Scientist: The target is a putative monooxygenase from Desulfovibrionales: MAKTYVTAVIMAKDGCEAALEKELRKVIPEVRAEAGCLRYDLHRSGYGNTFLFYEIWESPAHLEAHGRSAHMAAMREATADLQACPTEVNLWDAVDAA

The starting minibinder is: RYLVGRSAEELLELVDLAERYPDNREVVEYVMRELERSVSPEMRPMVYRMFANIMNAKDPDLRNFLFDEAKYFVEFAAR

The two are predicted to dock like this:
């Protein structure tokens, strides 16, 4: 029904930046193949240790299914020791989207 | 390591309590405050935003997603 806009911010431990990026990149093709995935783009701050996924899902139900997927569970296991802190997930409404 | 005092199991039980009564503001706010006091100070703003999203979500699928994220937070914090 209404699109769901999500940001996920993931911060690497010092020295784990490249390893974290590698693991985050692995999941992208699988997520983009999910039903209802309209956008799944990975960004990295300049010299920082922080990554951002910008996500658009067709509905809340698609987002829920994404969160419960086996490939997301595998990613959480692979990245847990590479992250400095828990992933921060935030939800957004479009105010003026081109 | 971000947990202080309570075990991950105790915190997961508290998250389950809020999930059982998601429309009861007193229960959900109680659980939020218990998580806030059970994590190191730098994590408290994230706990607040997490529970603000939970309290504002009306769609049950969105609520399910958000409560799962809260459980992942606790599991991570316990590592």
């Amino acid at each position: 029904m209404a699109k769901t806009y999500v940001t996920a911010v993931i911060m690497a431990k010092d020295g784990c930046e490249a390893a974290l990026e590698k693991e985050l990149r692995k999941v992208i093709p699988e997520v983009r193949a999910e039903a209802g995935c309209l956008r799944y783009d990975l960004h990295r701050s300049g010299y920082g240790n922080t990554f951002l996924f910008y996500e658009i899902w067709e509905s809340p139900a698609h987002l829920e299914a994404h969160g419960r997927s086996a490939h997301m569970a595998a990613m959480r296991e692979a990245t847990a020791d590479l992250q400095a802190c828990p992933t921060e997930v935030n939800l957004w409404d479009a105010v003026d989207a081109a | 390591r971000y947990l202080v005092g309570r075990s991950a199991e105790e915190l997961l039980e508290l998250v389950d309590l809020a999930e059982r009564y998601p429309d009861n503001r007193e229960v959900v706010e109680y659980v939020m405050r218990e998580l806030e006091r059970s994590v190191s100070p730098e994590m408290r703003p994230m706990v607040y935003r997490m529970f603000a999203n939970i309290m504002n979500a009306k769609d049950p699928d969105l609520r399910n997603f958000l409560f799962d994220e809260a459980k992942y937070f606790v599991e991570f914090a316990a590592r």

Colleague: All structures and effects here come from comparing computed models, not from measurements.

Scientist: Binder D68 forms a salt bridge with target R68, and binder F76 rests on target A80, Q83, C85 and P86. What do D68→E and F76→Y do?

Colleague: Predicted binding is reduced, so the starting design remains our reference. Tyrosine keeps the packing and hydrogen-bonds to the target backbone at Q83 and C85, but the longer glutamate finds no steady partner. Losing the salt bridge, plus hydrogen bonds from binder N64 and Y72, may outweigh the gain.

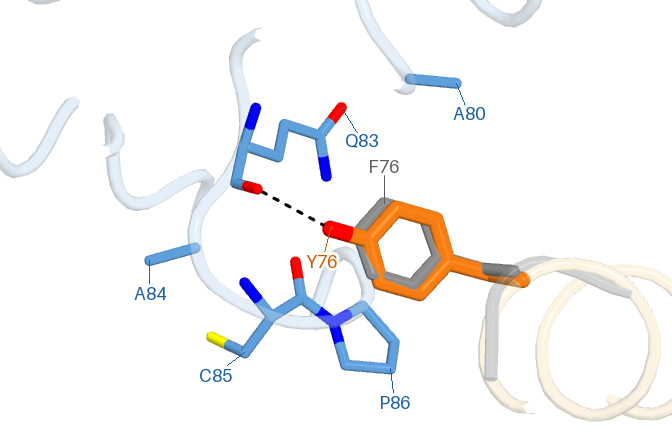
F76→Y, with the old side chain gray, the new one orange, and target A80, Q83, C85 and P86 blue. Here and below, any dashes link polar atoms that lie close in one sampled model; some don't hold up in repeat predictions, and the text doesn't count them.

Scientist: Binder L66 touches target L91. How about L66→Y with F76→L?

Colleague: The modelled interface deteriorates sharply. Tyrosine still meets L91, but leucine misses target Q83 and C85, and binder F65 and Y72 lose target G67. Thinner packing probably contributes.

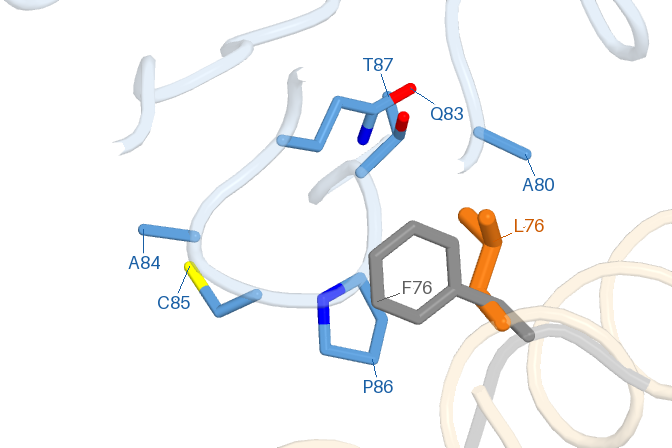
F76→L beside target A80, Q83, C85 and P86.

Scientist: Binder Y72 lies against target R76 and hydrogen-bonds to it and to the target's G67 backbone. Suppose Y72→E accompanies F76→L?

Colleague: This mutant is predicted to bind more weakly. Glutamate makes a salt bridge with R76 but no bond to G67, and leucine loses target C85. A charge pair apparently cannot make up for both rings.

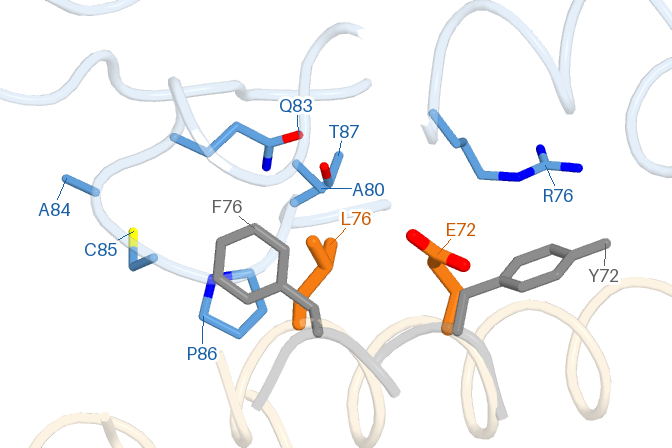
Y72→E and F76→L with target R76, A80, Q83, C85 and P86.

Scientist: Binder L62 also touches target L91. What happens with L62→V and F76→Y?

Colleague: Predicted binding is reduced. Valine contacts target P60 as well as L91, and tyrosine again bonds to the target backbone, so the contacts do not explain the decline.

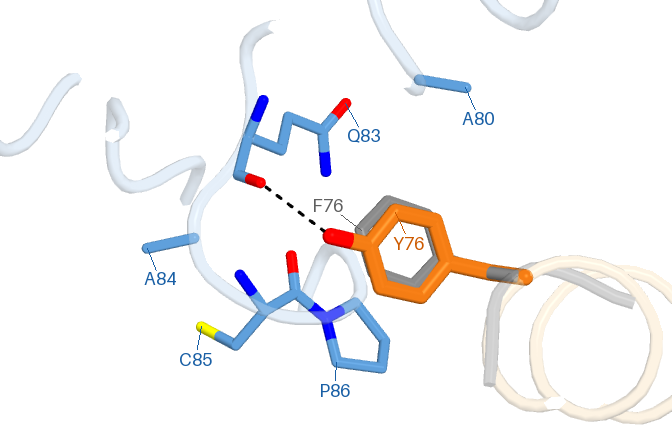
F76→Y near target A80, Q83, C85 and P86.

Scientist: Binder F65 sits among target L63, E64, G67 and V89. What about F65→V with F76→N?

Colleague: Predicted binding is greatly reduced. Valine reaches target L91 but loses G67 and V89, while asparagine retains only target P86. Both side chains are probably too small to cover what the rings cover.

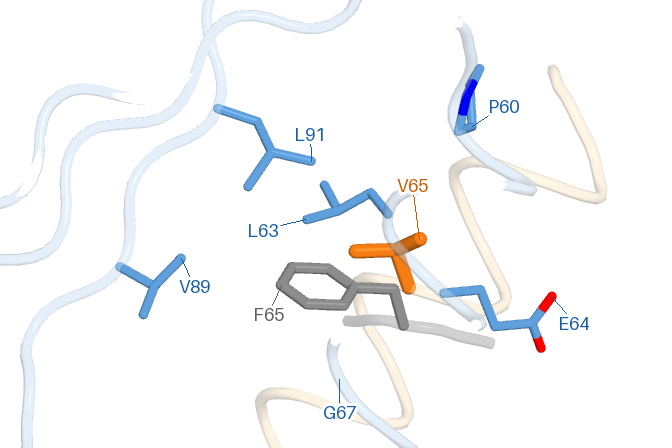
F65→V among target L63, E64, G67, V89 and L91.

Scientist: And F65→I with F76→Y, at the same sites?

Colleague: The modelled interface deteriorates. Tyrosine bonds to the target's Q83 backbone, while isoleucine gains target P60 but loses G67 and V89. A branched side chain seems less able to span the target's helix and strand.

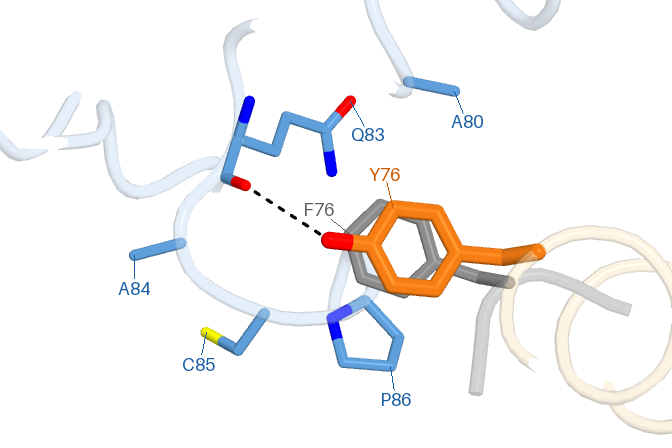
F76→Y against target A80, Q83, C85 and P86.

Scientist: What if F65→M and Y72→L replace the rings on either side of target G67?

Colleague: The mutant is predicted to bind more weakly. Methionine touches target L63, E64 and L91, missing G67 and V89. Leucine still meets target R76, but its side chain cannot hydrogen-bond. Either loss could matter.

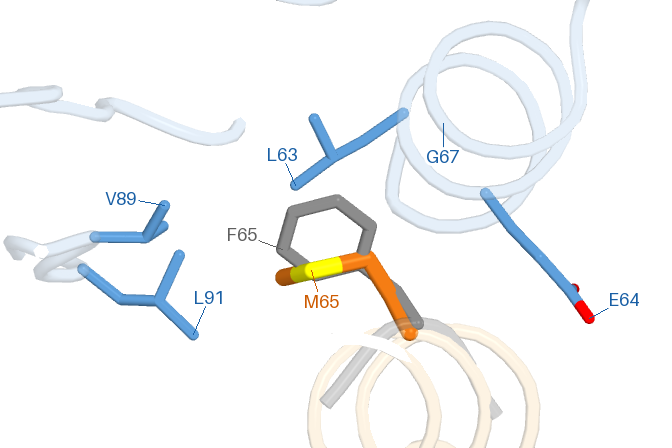
F65→M with target L63, E64, G67, V89 and L91.

Scientist: Binder R49 forms a salt bridge with target E88. Binder D61 touches target P60 and A61, near the similarly charged E64. What do R49→E and D61→G give?

Colleague: Predicted binding is essentially unchanged, and the reference stays. Glutamate faces E88's negative charge but hydrogen-bonds to target N90. Glycine makes little contact, yet removes the repulsion with E64. Gains and losses may cancel.

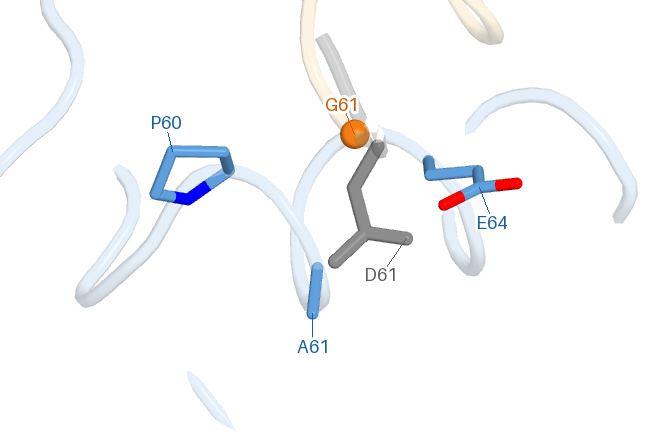
D61→G beside target P60, A61 and E64.

Scientist: Binder M46 leans on target E88. How does M46→H fare with F76→W?

Colleague: The modelled interface deteriorates severely. The binder cannot be placed reliably, so there are no contacts to interpret. Tryptophan might be too bulky, but histidine could also be responsible.

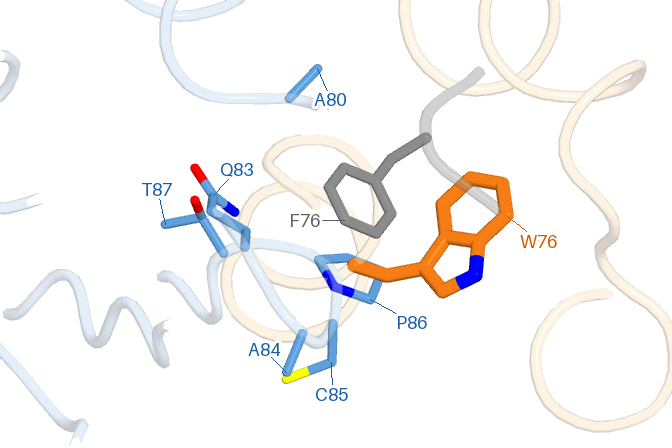
F76→W laid onto the reference's pose, with target A80, Q83, C85 and P86.

Scientist: Binder N64 hydrogen-bonds to target E64. What about N64→R, with Y72→D opposite target R76?

Colleague: Predicted binding is reduced. Arginine merely touches E64, and aspartate forms a salt bridge with R76 but gives up tyrosine's packing and backbone bond. Complementary charge seems worth less here than the original fit.

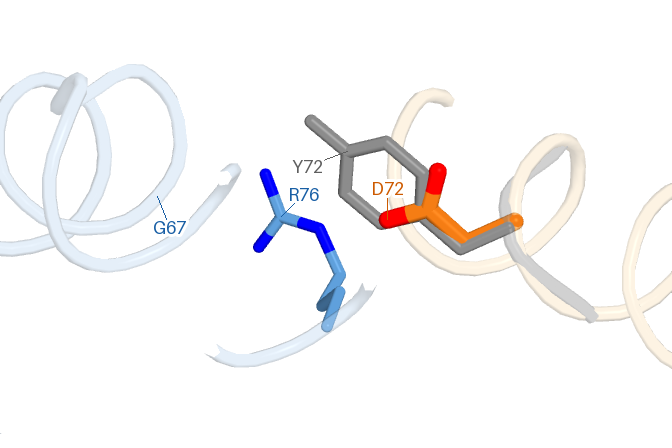
Y72→D with target G67 and R76.

Scientist: Binder F73 rests on target P86. Suppose F73→W is paired with F65→V?

Colleague: That mutant is predicted to bind much more weakly. Tryptophan gains no new partner, and valine again misses target G67 and V89. This fits a need for the ring at binder position 65, though the swap is not isolated.

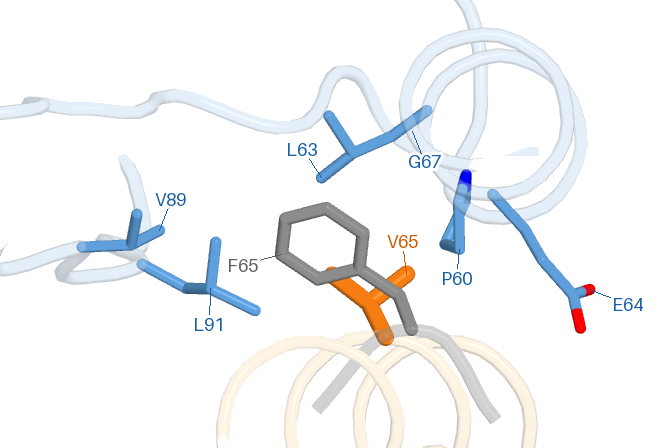
F65→V near target L63, E64, G67 and V89.

Scientist: What do M46→Q, against target E88, and D61→S, beside target P60, A61 and E64, do?

Colleague: Predicted binding is improved, and this mutant becomes the reference. Glutamine keeps the E88 contact and hydrogen-bonds to the target backbone at P86 and T87. Serine preserves the packing and replaces repulsion from E64 with a hydrogen bond. Either swap, or both, could be helping.

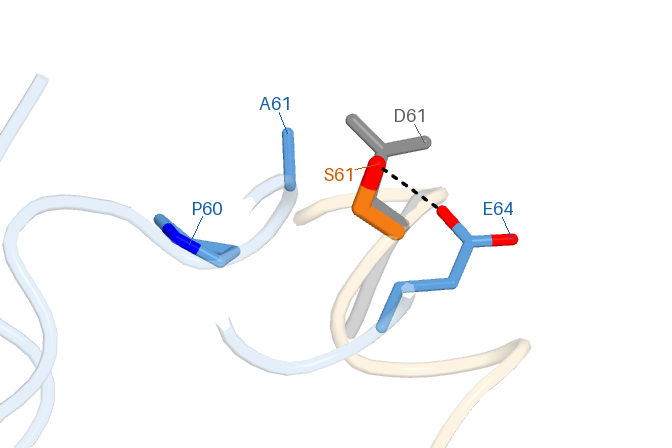
D61→S beside target P60, A61 and E64.

Scientist: With those carried forward, binder Q46 bonds to the target backbone and binder N64 to target E64. What about Q46→N and N64→T?

Colleague: The modelled interface deteriorates. Asparagine, a carbon shorter than glutamine, only grazes target P86, and threonine touches E64 without bonding. These hydrogen bonds probably depend on reach and geometry.

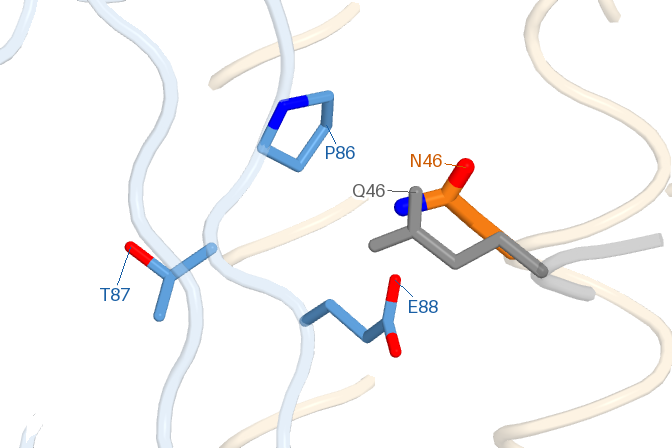
Q46→N with target P86, T87 and E88.

Scientist: Binder R79 touches target A80 and forms a salt bridge with D81. How does R79→E do alongside L66→K, next to target L91?

Colleague: Predicted binding is greatly reduced. Lysine keeps L91 and bonds to the target's V89 backbone, but brings charge into a hydrophobic patch. Glutamate turns attraction to D81 into repulsion. Both are plausible costs.

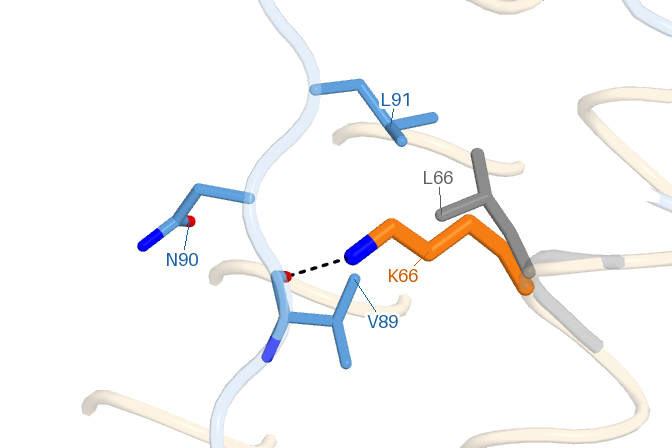
L66→K beside target V89, N90 and L91.

Scientist: Binder S61 bonds to target E64, and binder F65 spans target L63, E64, G67 and V89. What about S61→W with F65→Y?

Colleague: This mutant is predicted to bind more weakly. Both positions keep their packing partners, but serine's hydrogen bond disappears and tyrosine's hydroxyl makes none with the target. The lost bond or an unsatisfied hydroxyl may be to blame.

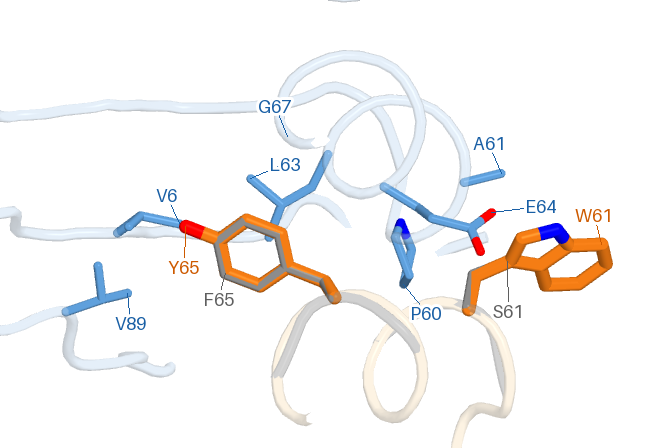
S61→W and F65→Y with target P60, A61, L63, E64, G67 and V89.

Scientist: In this reference, binder L66 touches target L91 and binder Y72 bonds to target R76. What do L66→F and Y72→R give?

Colleague: Predicted binding is reduced. Phenylalanine adds target V89, and arginine bonds to the target's G67 backbone but sits against the positive R76. That repulsion may dominate, and binder Q46 also loses its bond to target P86.

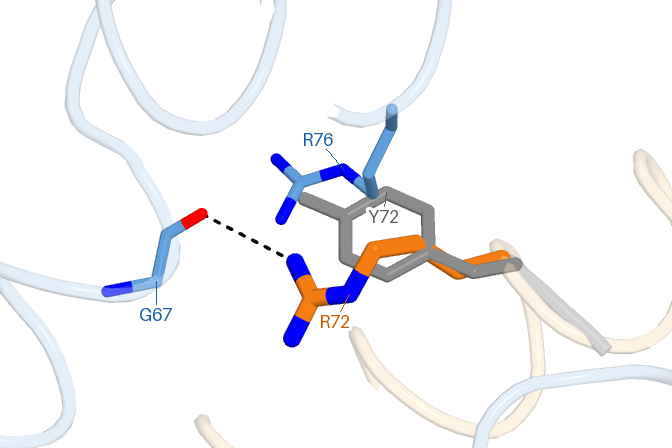
Y72→R with target G67 and R76.

Scientist: Binder M43, like F76, lies against target C85 and P86. How about M43→W with F76→V?

Colleague: The modelled interface deteriorates markedly. Tryptophan keeps methionine's partners, but valine holds only P86, and hydrogen bonds to target A84 and R76 vanish elsewhere. A small residue at binder position 76 again seems to leave the target loop poorly covered.

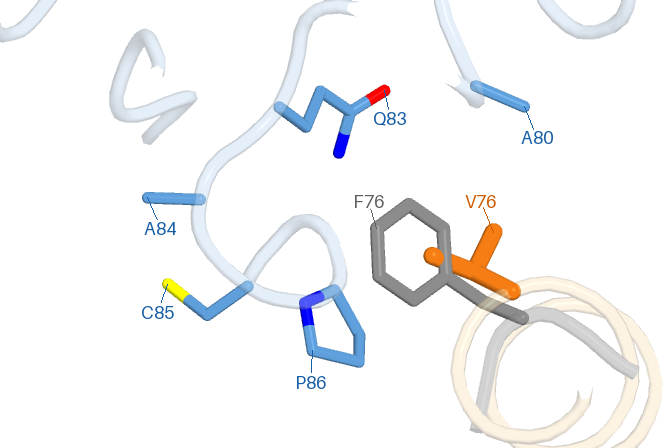
F76→V near target A80, Q83, C85 and P86.

Scientist: Binder N64 and F65 both contact target E64. What happens with N64→K and F65→N?

Colleague: The mutant is predicted to bind far more weakly. Lysine touches E64 without a hydrogen bond or salt bridge, and the new asparagine retains only target L63. Losing the ring's broad hydrophobic contact is a likely contributor.

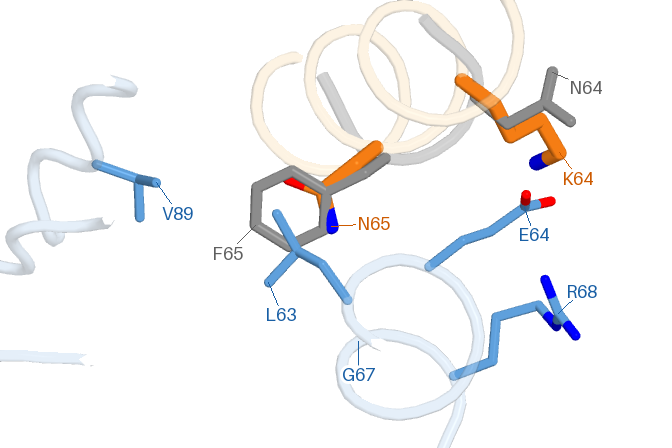
N64→K and F65→N among target L63, E64, G67 and V89.

Scientist: Binder Y2 touches target C85 and bonds to the A84 backbone, while binder N53 only brushes target V89, N90 and L91. What about Y2→F with N53→Q?

Colleague: The modelled interface improves, making this the reference. Phenylalanine gives up the A84 bond but contacts target C85 and P86. Glutamine hydrogen-bonds to N90 and the L91 backbone, probably thanks to its extra length. Together they seem to outweigh the losses, which include binder Q46's bond to P86, though neither can be credited alone.

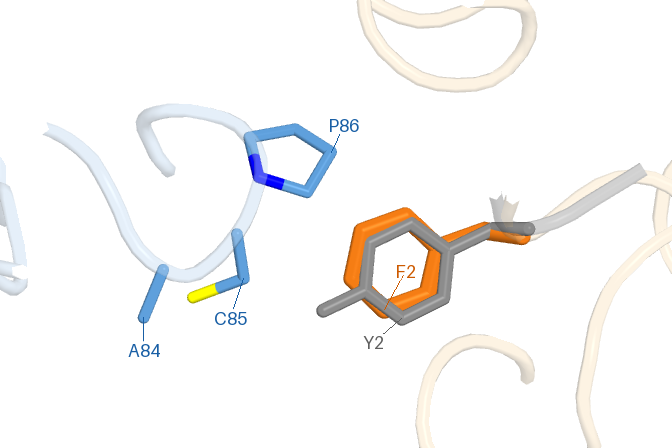
Y2→F beside target A84, C85 and P86.

Scientist: Which design is best overall?

Colleague: The one carrying Y2→F, M46→Q, N53→Q and D61→S, which is predicted to bind much more tightly than the start: RFLVGRSAEELLELVDLAERYPDNREVVEYVMRELERSVSPEMRPQVYRMFAQIMNAKDPSLRNFLFDEAKYFVEFAAR

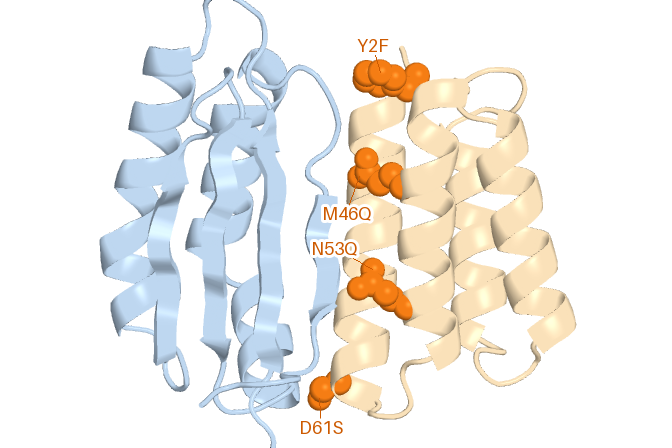
The final complex, with the target pale blue, the binder pale orange and the changed side chains as orange spheres.

Scientist: So what does this target want from a binder?

Colleague: The swaps come in pairs, so individual roles are inferred. The predictions favor phenylalanine at binder position 65, spanning target L63, G67 and V89, and at binder position 76, covering target A80, Q83, C85 and P86. Binder Y72 adds packing and hydrogen bonding at target R76. Around these, binder F2, M43 and F73 gather on target P86, and binder L62 and L66 on target L91.

They also favor neutral hydrogen-bonding side chains of suitable length: binder Q46 and Q53 along the target's T87 to L91 stretch, and binder S61 and N64 at target E64. Binder R49, D68 and R79 supply salt bridges to target E88, R68 and D81, though the first appears negotiable.

The predictions disfavor replacing the binder's rings at 65, 72 and 76, even with tyrosine at 65 or 76. They also argue against shortening binder Q46, putting a positive residue at binder position 64, and facing target R76 or D81 with a like charge.